The surface this binder covers is a largely hydrophobic face of beta strands, bordered by loops and short helical stretches that carry aromatic and charged side chains. It belongs to an outer membrane protein beta-barrel domain-containing protein from a Gammaproteobacteria bacterium.

The target sequence, which may be one domain of the protein: MKKLGWFIVLVLISSASMAVEKVRNLNTYLGGGVGVSKDVILDKFYNETVVSGKIFAGATYNTFSALEVSYAYLGSFANGNVKEHAVALNLVAFAPLTDAFRLIAKAGMYYYQLDVSGTKTNDNEITYGLGLKYNVDYHHAIRGEWERYKSLGGSDVDMYSVSYSLRFGNP

The starting design, a 73-residue minibinder: HPLPPEYRPAYLLFFSIIYFIVYYSDDDDDERRHMKRNYLEKLAKILADDAGDNGEDKEILEKLEEFLEELNN

Modelled complex:
Amino acid sequence: MKKLGWFIVLVLISSASMAVEKVRNLNTYLGGGVGVSKDVILDKFYNETVVSGKIFAGATYNTFSALEVSYAYLGSFANGNVKEHAVALNLVAFAPLTDAFRLIAKAGMYYYQLDVSGTKTNDNEITYGLGLKYNVDYHHAIRGEWERYKSLGGSDVDMYSVSYSLRFGNP
Amino acid sequence: HPLPPEYRPAYLLFFSIIYFIVYYSDDDDDERRHMKRNYLEKLAKILADDAGDNGEDKEILEKLEEFLEELNN
């Protein structure tokens, strides 16, 4: 079951990669943001929302798709005893709502580090998210996103962020 | 007014990702439950080591132990 889901993600990523070969002048972007995170299991006990942040870089394949790499510090939980980091690779869709607004949907895989009082666990799992992008102009955008990092040590982690994105290249 | 045809590939990709999200949002398997138990047992150990210092930690430890008992049943 999990391997089949992984295969579907790889097929989607492969399809995006094949289509990228049609465009030699890739537009790239960088961004960063701040937000809050909730560890779904720990929230039952600590009722805790923590400060988090992320940085990301991506390459747009066309007007509606991108491949995005990100690093997120998901937060420090349980009085600092649980620290969570993630590096993710996502296929991103930007669906047009208006001239300025795009819907965001993203899915991919991530590699996490879970540090519980000095004991570190690392593994790969899936991540996905939804959001909204507001294009201030061709180069500048603001993104609001919800992201779920599945099964980070057995617990889902939700991150809600606002970020700034800078797109390189010319129209 | 229907969507312009040039927007169709964008929405096809968008909804394909939505389908993926829905498919994986309701995941219930034994490996995930085992990982939850291991994670919470480690947390319970940390809180037990600290329990003499903080009444809030003791309350949280009690809730965690109850949850772990439910998870085993």

All the structures here, and the effect of every sequence change, are inferred from computed models rather than measured.

The binder has three helices. Helix 1 lays a row of mostly nonpolar side chains across the target's strands, from target F64 and P96 at one end to Y128 at the other. Helix 2 crosses the target loop around G153 and runs past target I41 and V116, while helix 3 rests against target F45 and Y46. Each round makes one or more replacements in the best design so far, the baseline, and is judged against it.

Round 1 checks Y39F in silico, and it looks like a wash. In helix 2, the binder's tyrosine hydrogen-bonds to target D39 and lies against target L42, V82, L114 and V116. Phenylalanine gives up the bond but keeps those nonpolar neighbours, which suggests that the hydroxyl adds little in this setting. The starting design remains the baseline.

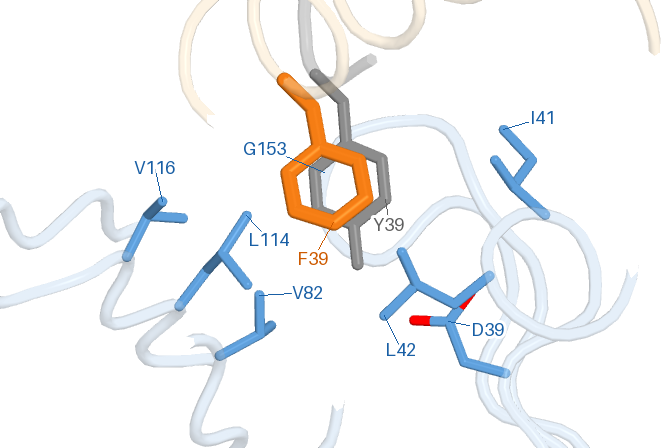
Y39F with the old side chain in gray, the new one in orange and target residues, including D39, L42, V82, L114 and V116, in blue. Here and below, any dashes link polar atoms that lie close in one sampled model; the text goes by what most predictions agree on, which may be fewer bonds.

Owing to Y7E and I60R in round 2, the complex is predicted to strengthen. In helix 1, glutamate touches target P96 as the tyrosine did. In helix 3, where isoleucine reached only target Y46, arginine lies against both F45 and Y46 and hydrogen-bonds to the F45 backbone. A long aliphatic stem with a donor at its tip plausibly suits this aromatic edge, though neither replacement is tested alone. Both enter the baseline.

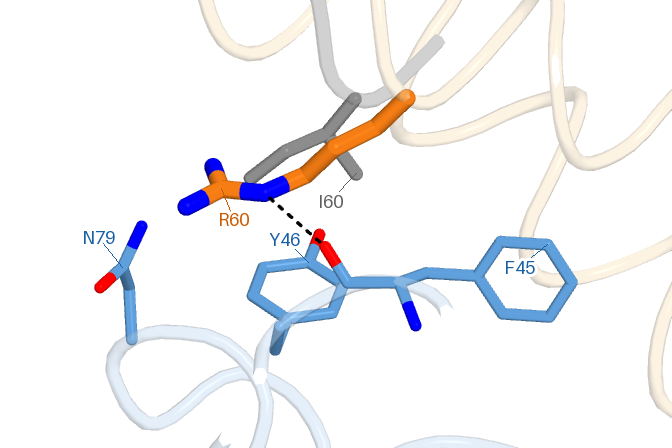
I60R beside target F45, Y46 and N79.

Following M35T in round 3, the target is expected to be bound about as well as by the baseline. Methionine and threonine both rest on the target loop at G153 and G154. Glycines offer only backbone to lean on, so the extra length of methionine may buy little at this helix 2 position. The binder keeps M35.

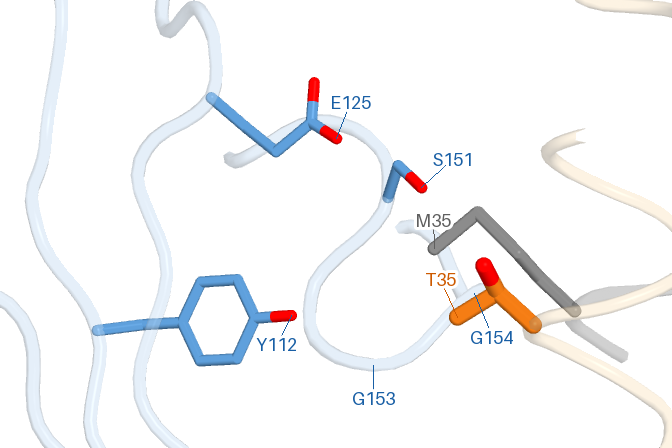
M35T near target S151, G153 and G154.

Checked in silico, Y11L with L47K looks like a downgrade in round 4. Binder Y11 covers target A95 and P96 and hydrogen-bonds to the P96 backbone, whereas binder L47 only grazes target Y46. The variant cannot be placed reliably, so its contacts are unknown. Leucine lacks both the ring and the hydroxyl, a plausible cost, but the new charge in helix 2 could also contribute. Neither is kept.

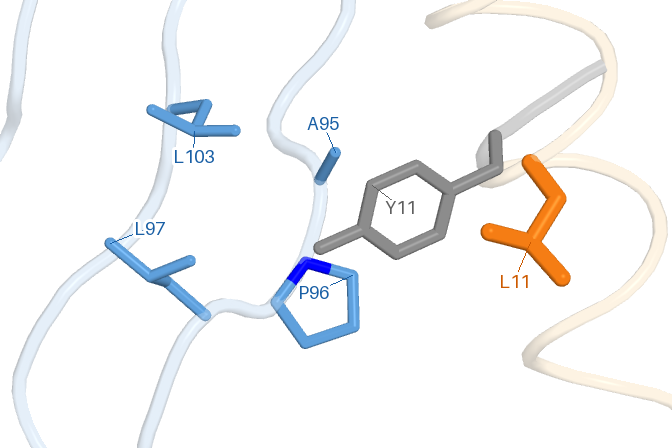
Y11L laid onto the earlier design's pose, with target A95, P96, L97 and L103.

Owing to F14I, D27E and K63W in round 5, the modelled complex weakens. In the baseline, binder F14 sits on a nonpolar patch of target A95, L103, I104 and A105. Binder D27, in a loop, brushes target K150, and binder K63 leans on target F45. No dependable arrangement emerges for the variant. A smaller, beta-branched isoleucine might cover the patch poorly, but its effect cannot be separated from the other two, and all three are dropped.

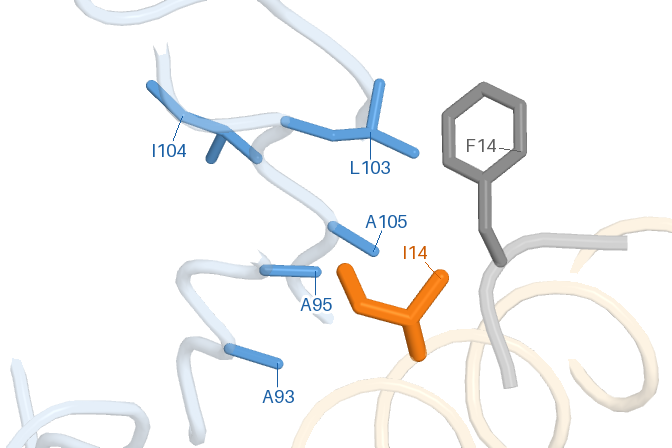
F14I among target A93, A95, L103, I104 and A105.

Following I21V and L47R in round 6, binding is predicted to be poorer than the baseline's. Binder I21 fits against target Y128 and L130, and valine would offer them one carbon less. Arginine, like the earlier lysine, puts a charge at binder position 47, where leucine hardly meets the target but might support the binder's own fold. With the variant's placement uncertain, either explanation is possible. The baseline stands.

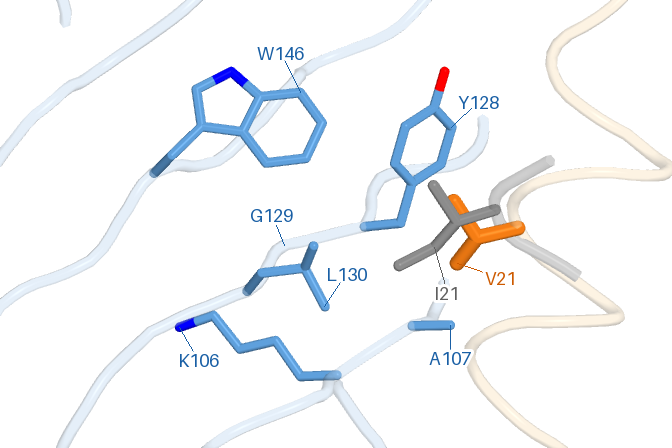
I21V near target Y128, G129, L130 and W146.

Round 7 checks Y11L, L13F and S25V in silico, and the set looks like a downgrade. All lie in helix 1, where Y11 bonds to the backbone of target P96, L13 nestles against target F64, S65 and A93, and S25 skims target Y128 and K150. Again there is no trustworthy model of the new contacts. Y11L has now appeared in two weaker designs, which casts suspicion on it, although crowding by the new phenylalanine is also possible. None is carried forward.

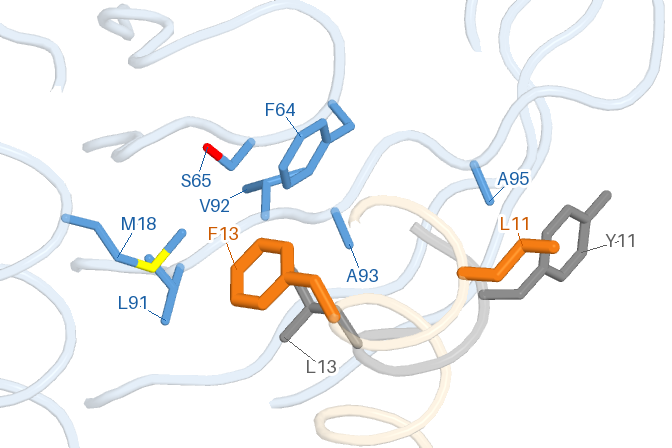
L13F and Y11L with target F64, S65, A93 and A95.

With I18L in round 8, the complex is predicted to hold much as before. Either isomer contacts target L130, and neighbouring binder I17 picks up target L91 without evident benefit. This spot on helix 1 seems to accept an aliphatic side chain with either branching pattern. The baseline retains I18.

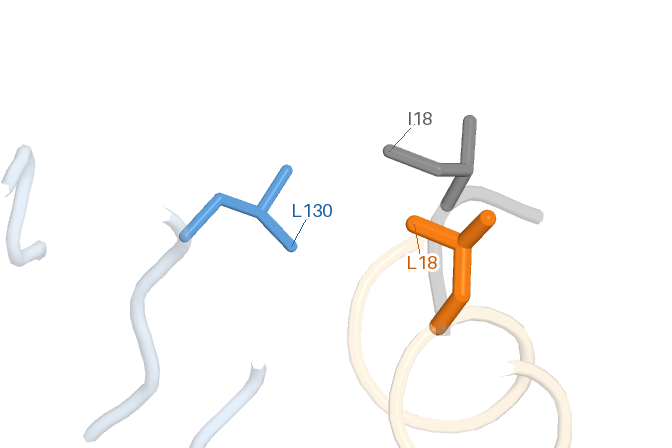
I18L beside target L130.

Following I21L and I46F in round 9, the target is expected to be bound less well. Leucine keeps the contacts of binder I21 with target Y128 and L130. At binder position 46, phenylalanine still touches target N81 but trades V116 for S117, and elsewhere binder Y24 gains target W6. Exchanging a nonpolar partner for a polar one may be the cost, although a subtler misfit of the leucine cannot be excluded. Both are set aside.

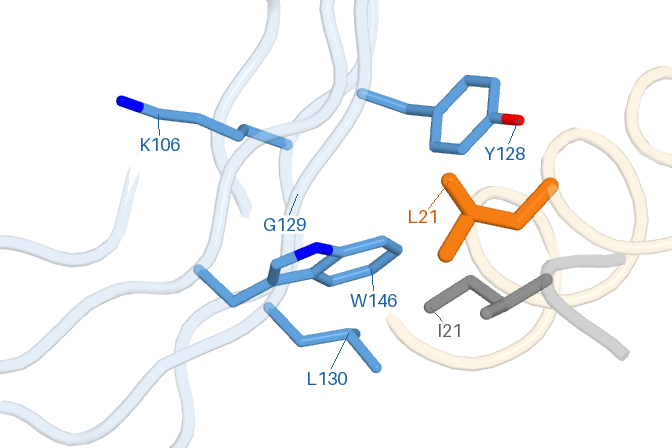
I21L near target K106, Y128, L130 and W146.

Checked in silico on its own, I46M looks like an upgrade in round 10. Methionine keeps the isoleucine's contacts with target N81 and V116 and also reaches V82. Along helix 2, binder Y39 gains packing against target D39 and I41, and binder L40 against target F45. A flexible, unbranched chain probably follows this surface more closely than a branched one or a rigid ring can. M46 joins the baseline.

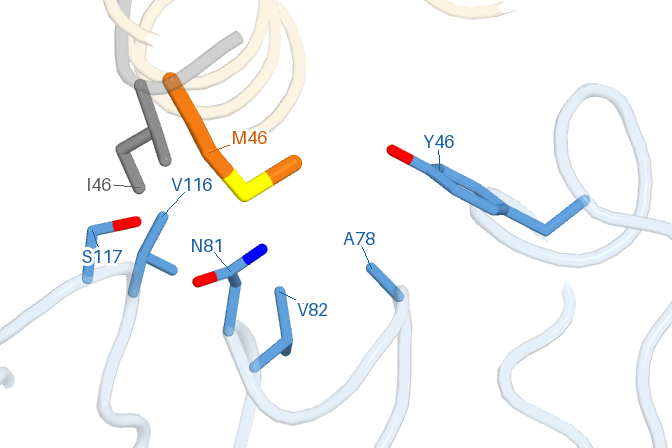
I46M among target Y46, N81, V82 and V116.

Owing to A10L, Y19S and F20Y in round 11, the predicted complex weakens sharply. Binder A10 sat against target F64, but leucine only grazes F64 and N62. Binder F20 lay on target F7, A107 and I126, whereas tyrosine finds no lasting partner, and position 19 has none before or after. The whole binder shifts: its E7 and Y11 move onto target F64, its P9 leaves that residue, and the Y11 bond to target P96 is lost. Extra bulk at position 10 or a hydroxyl on a nonpolar patch could each dislodge helix 1. The set is discarded.

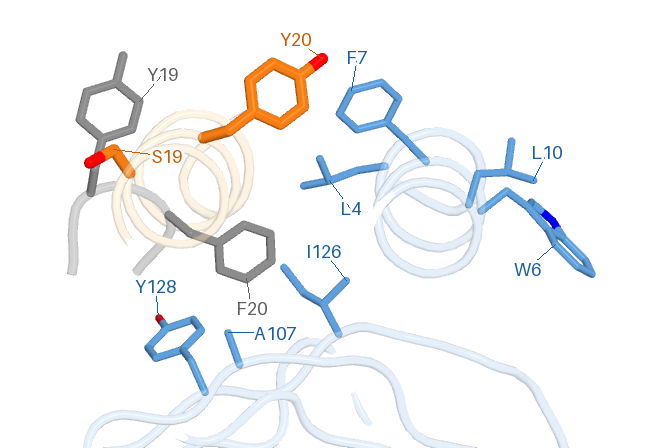
F20Y and Y19S with target W6, F7, A107, I126 and Y128.

Following A10M, F14K and K63D in round 12, predicted binding falls far below the baseline's. Binder A10 is again enlarged beside target F64, and the F14 ring on the target patch around L103 gives way to a charge. Aspartate also replaces binder K63, which lies along target F45 and hydrogen-bonds to the K44 backbone. The variant has no reliable placement, so blame cannot be divided, though burying a lysine is generally costly. Nothing is kept.

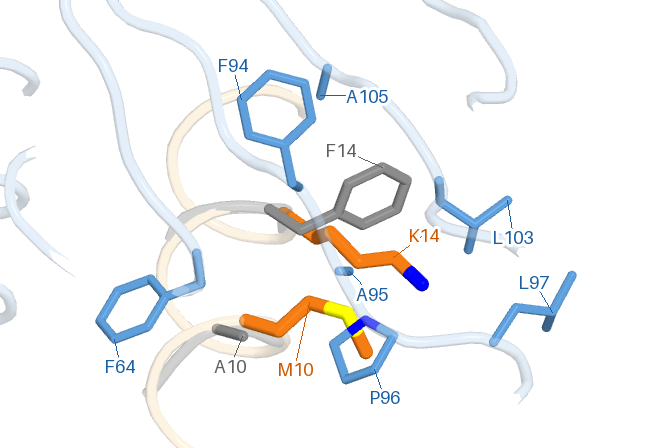
F14K and A10M laid onto the earlier design's pose, with target F64, A95, L103 and A105.

Round 13 checks Y24H with Y39F in silico, and the pair looks like a downgrade. Histidine stays on target I126 and bonds through its backbone to target K150, but lacks the tyrosine's bond to the backbone of target K2. Binder F39 loses target D39 and S155 while gaining L42 and V116, and binder M46 slips off target V82 and V116. Y39F alone was neutral, which points toward Y24H, but that test preceded M46, and positions 39 and 46 may interact. Both tyrosines stay.

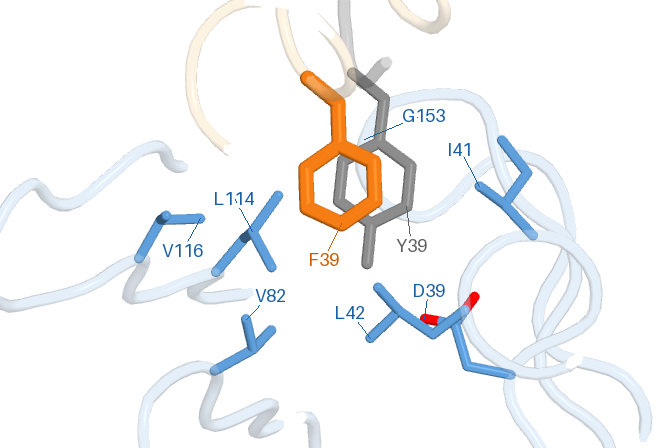
Y39F among target D39, I41, L42, L114 and V116.

With F14Y, Y19F and Y23H in round 14, the modelled complex stays about as strong as before. Tyrosine covers the same target patch as binder F14, consistent with an aromatic ring being what suits that site. Binder positions 19 and 23 have little or no contact in either form. Elsewhere, binder D26 gains a salt bridge to target K150, while binder F67 loses target F45. The baseline is unchanged.

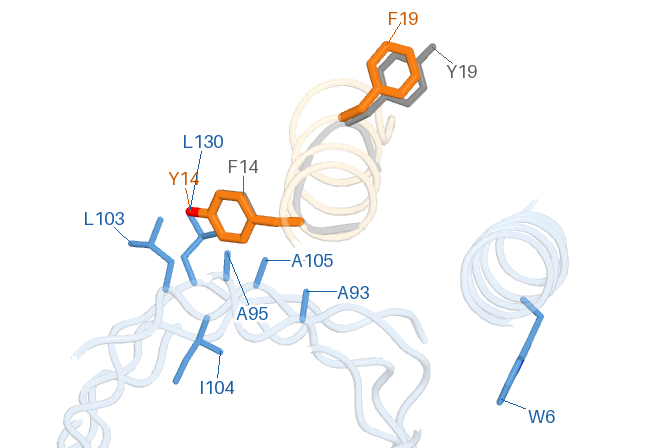
F14Y and Y19F with target W6, A95, L103, I104 and A105.

Following R32Y, K42R and L64V in round 15, the target is expected to be bound better than by the baseline. Binder R32 hydrogen-bonded to target S151 but held a positive charge close to target K150; tyrosine lies against both without that repulsion. Binder R42 keeps the lysine's bond to target T121, adds one to the T119 backbone and rests on V116 and T121. Binder V64 touches target F45 as leucine did. The two helix 2 changes offer the likelier explanation, though none is isolated, and all three are carried forward.

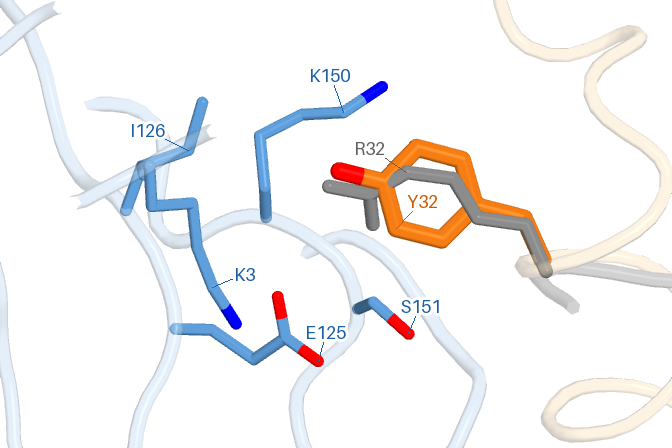
R32Y near target E125, K150 and S151.

Checked in silico, K36Q with R42M looks like a downgrade in round 16. Glutamine touches target I41 just as lysine did. Methionine retains target V116 but cannot make the arginine's bonds to T119 and T121. Binder Y32, M35 and Y39 also lose contacts with the target loop from K150 to G154, despite gains elsewhere at target K2 and L42. The missing hydrogen bonds are a reasonable suspect, and the binder keeps K36 and R42.

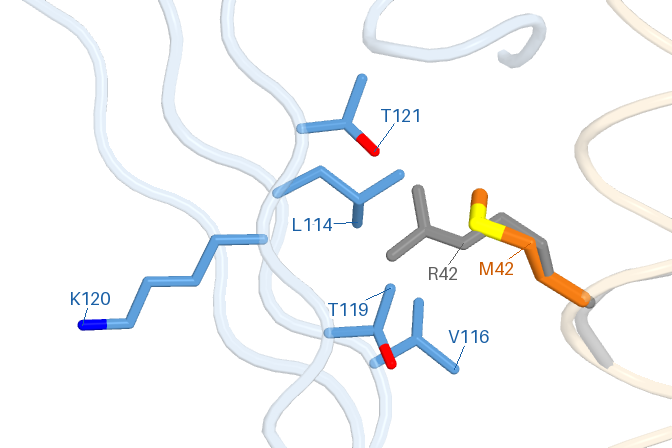
R42M beside target V116, T119 and T121.

With D50F in round 17, the complex is predicted to be neither stronger nor weaker. The helix 2 aspartate scarcely reaches target N81, whereas phenylalanine settles against it. Meanwhile binder M46 loses target N81 and Y46, so the ring may simply exchange one contact for others. D50 stays.

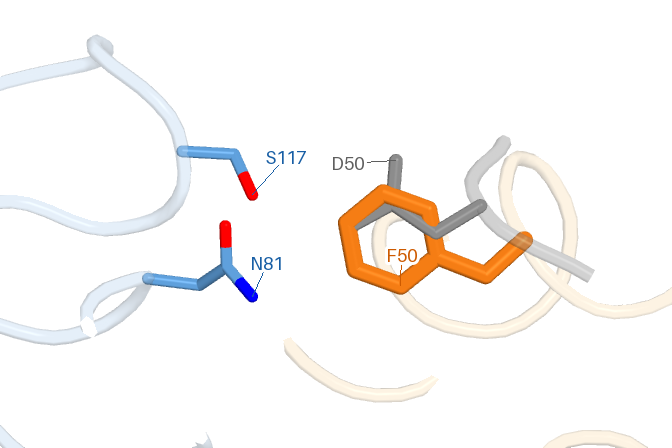
D50F beside target N81 and S117.

The best design overall comes from round 15. It carries Y7E, R32Y, K42R, I46M, I60R and L64V, has a confidently modelled interface and is predicted to bind far better than the starting design.

Its sequence: HPLPPEERPAYLLFFSIIYFIVYYSDDDDDEYRHMKRNYLERLAKMLADDAGDNGEDKERLEKVEEFLEELNN

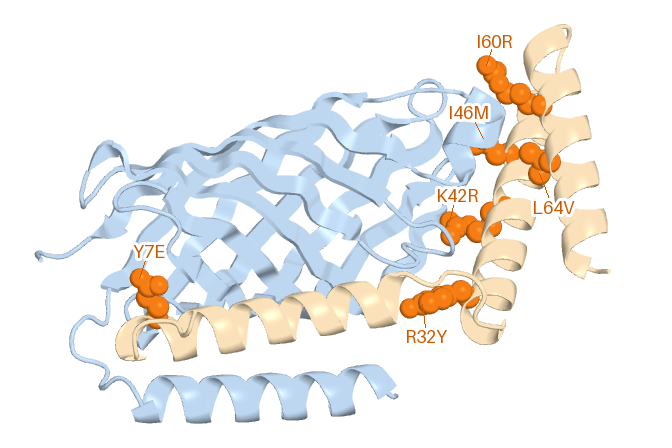
The whole final complex, with the target in pale blue, the binder in pale orange and side chains that differ from the start as orange spheres.

Against this target, the predictions favor a mostly nonpolar helix 1 face over the strands: a small A10, a tyrosine at position 11 bonding to the backbone of target P96, an aromatic ring at 14, and binder L13, I17, F20, I21 and Y24 left in place. Much of that evidence comes from combined replacements, so it supports the face as a whole more firmly than any one residue.

In helix 2, the clearest preference is for a flexible methionine at binder position 46, near target N81 and V116. The predictions also favor an uncharged aromatic at binder position 32 beside target K150, and arginines at binder positions 42 and 60, which can both pack and donate hydrogen bonds to the target's backbone. Binder positions 18, 35, 39 and 50 each tolerate the single replacement tried, with no gain. The designs to avoid, on these predictions, are those that enlarge binder position 10, remove the ring at 11 or 14, add a hydroxyl at 20, reshape 21, strip the hydrogen-bond donors from 42 or put a positive charge at 47.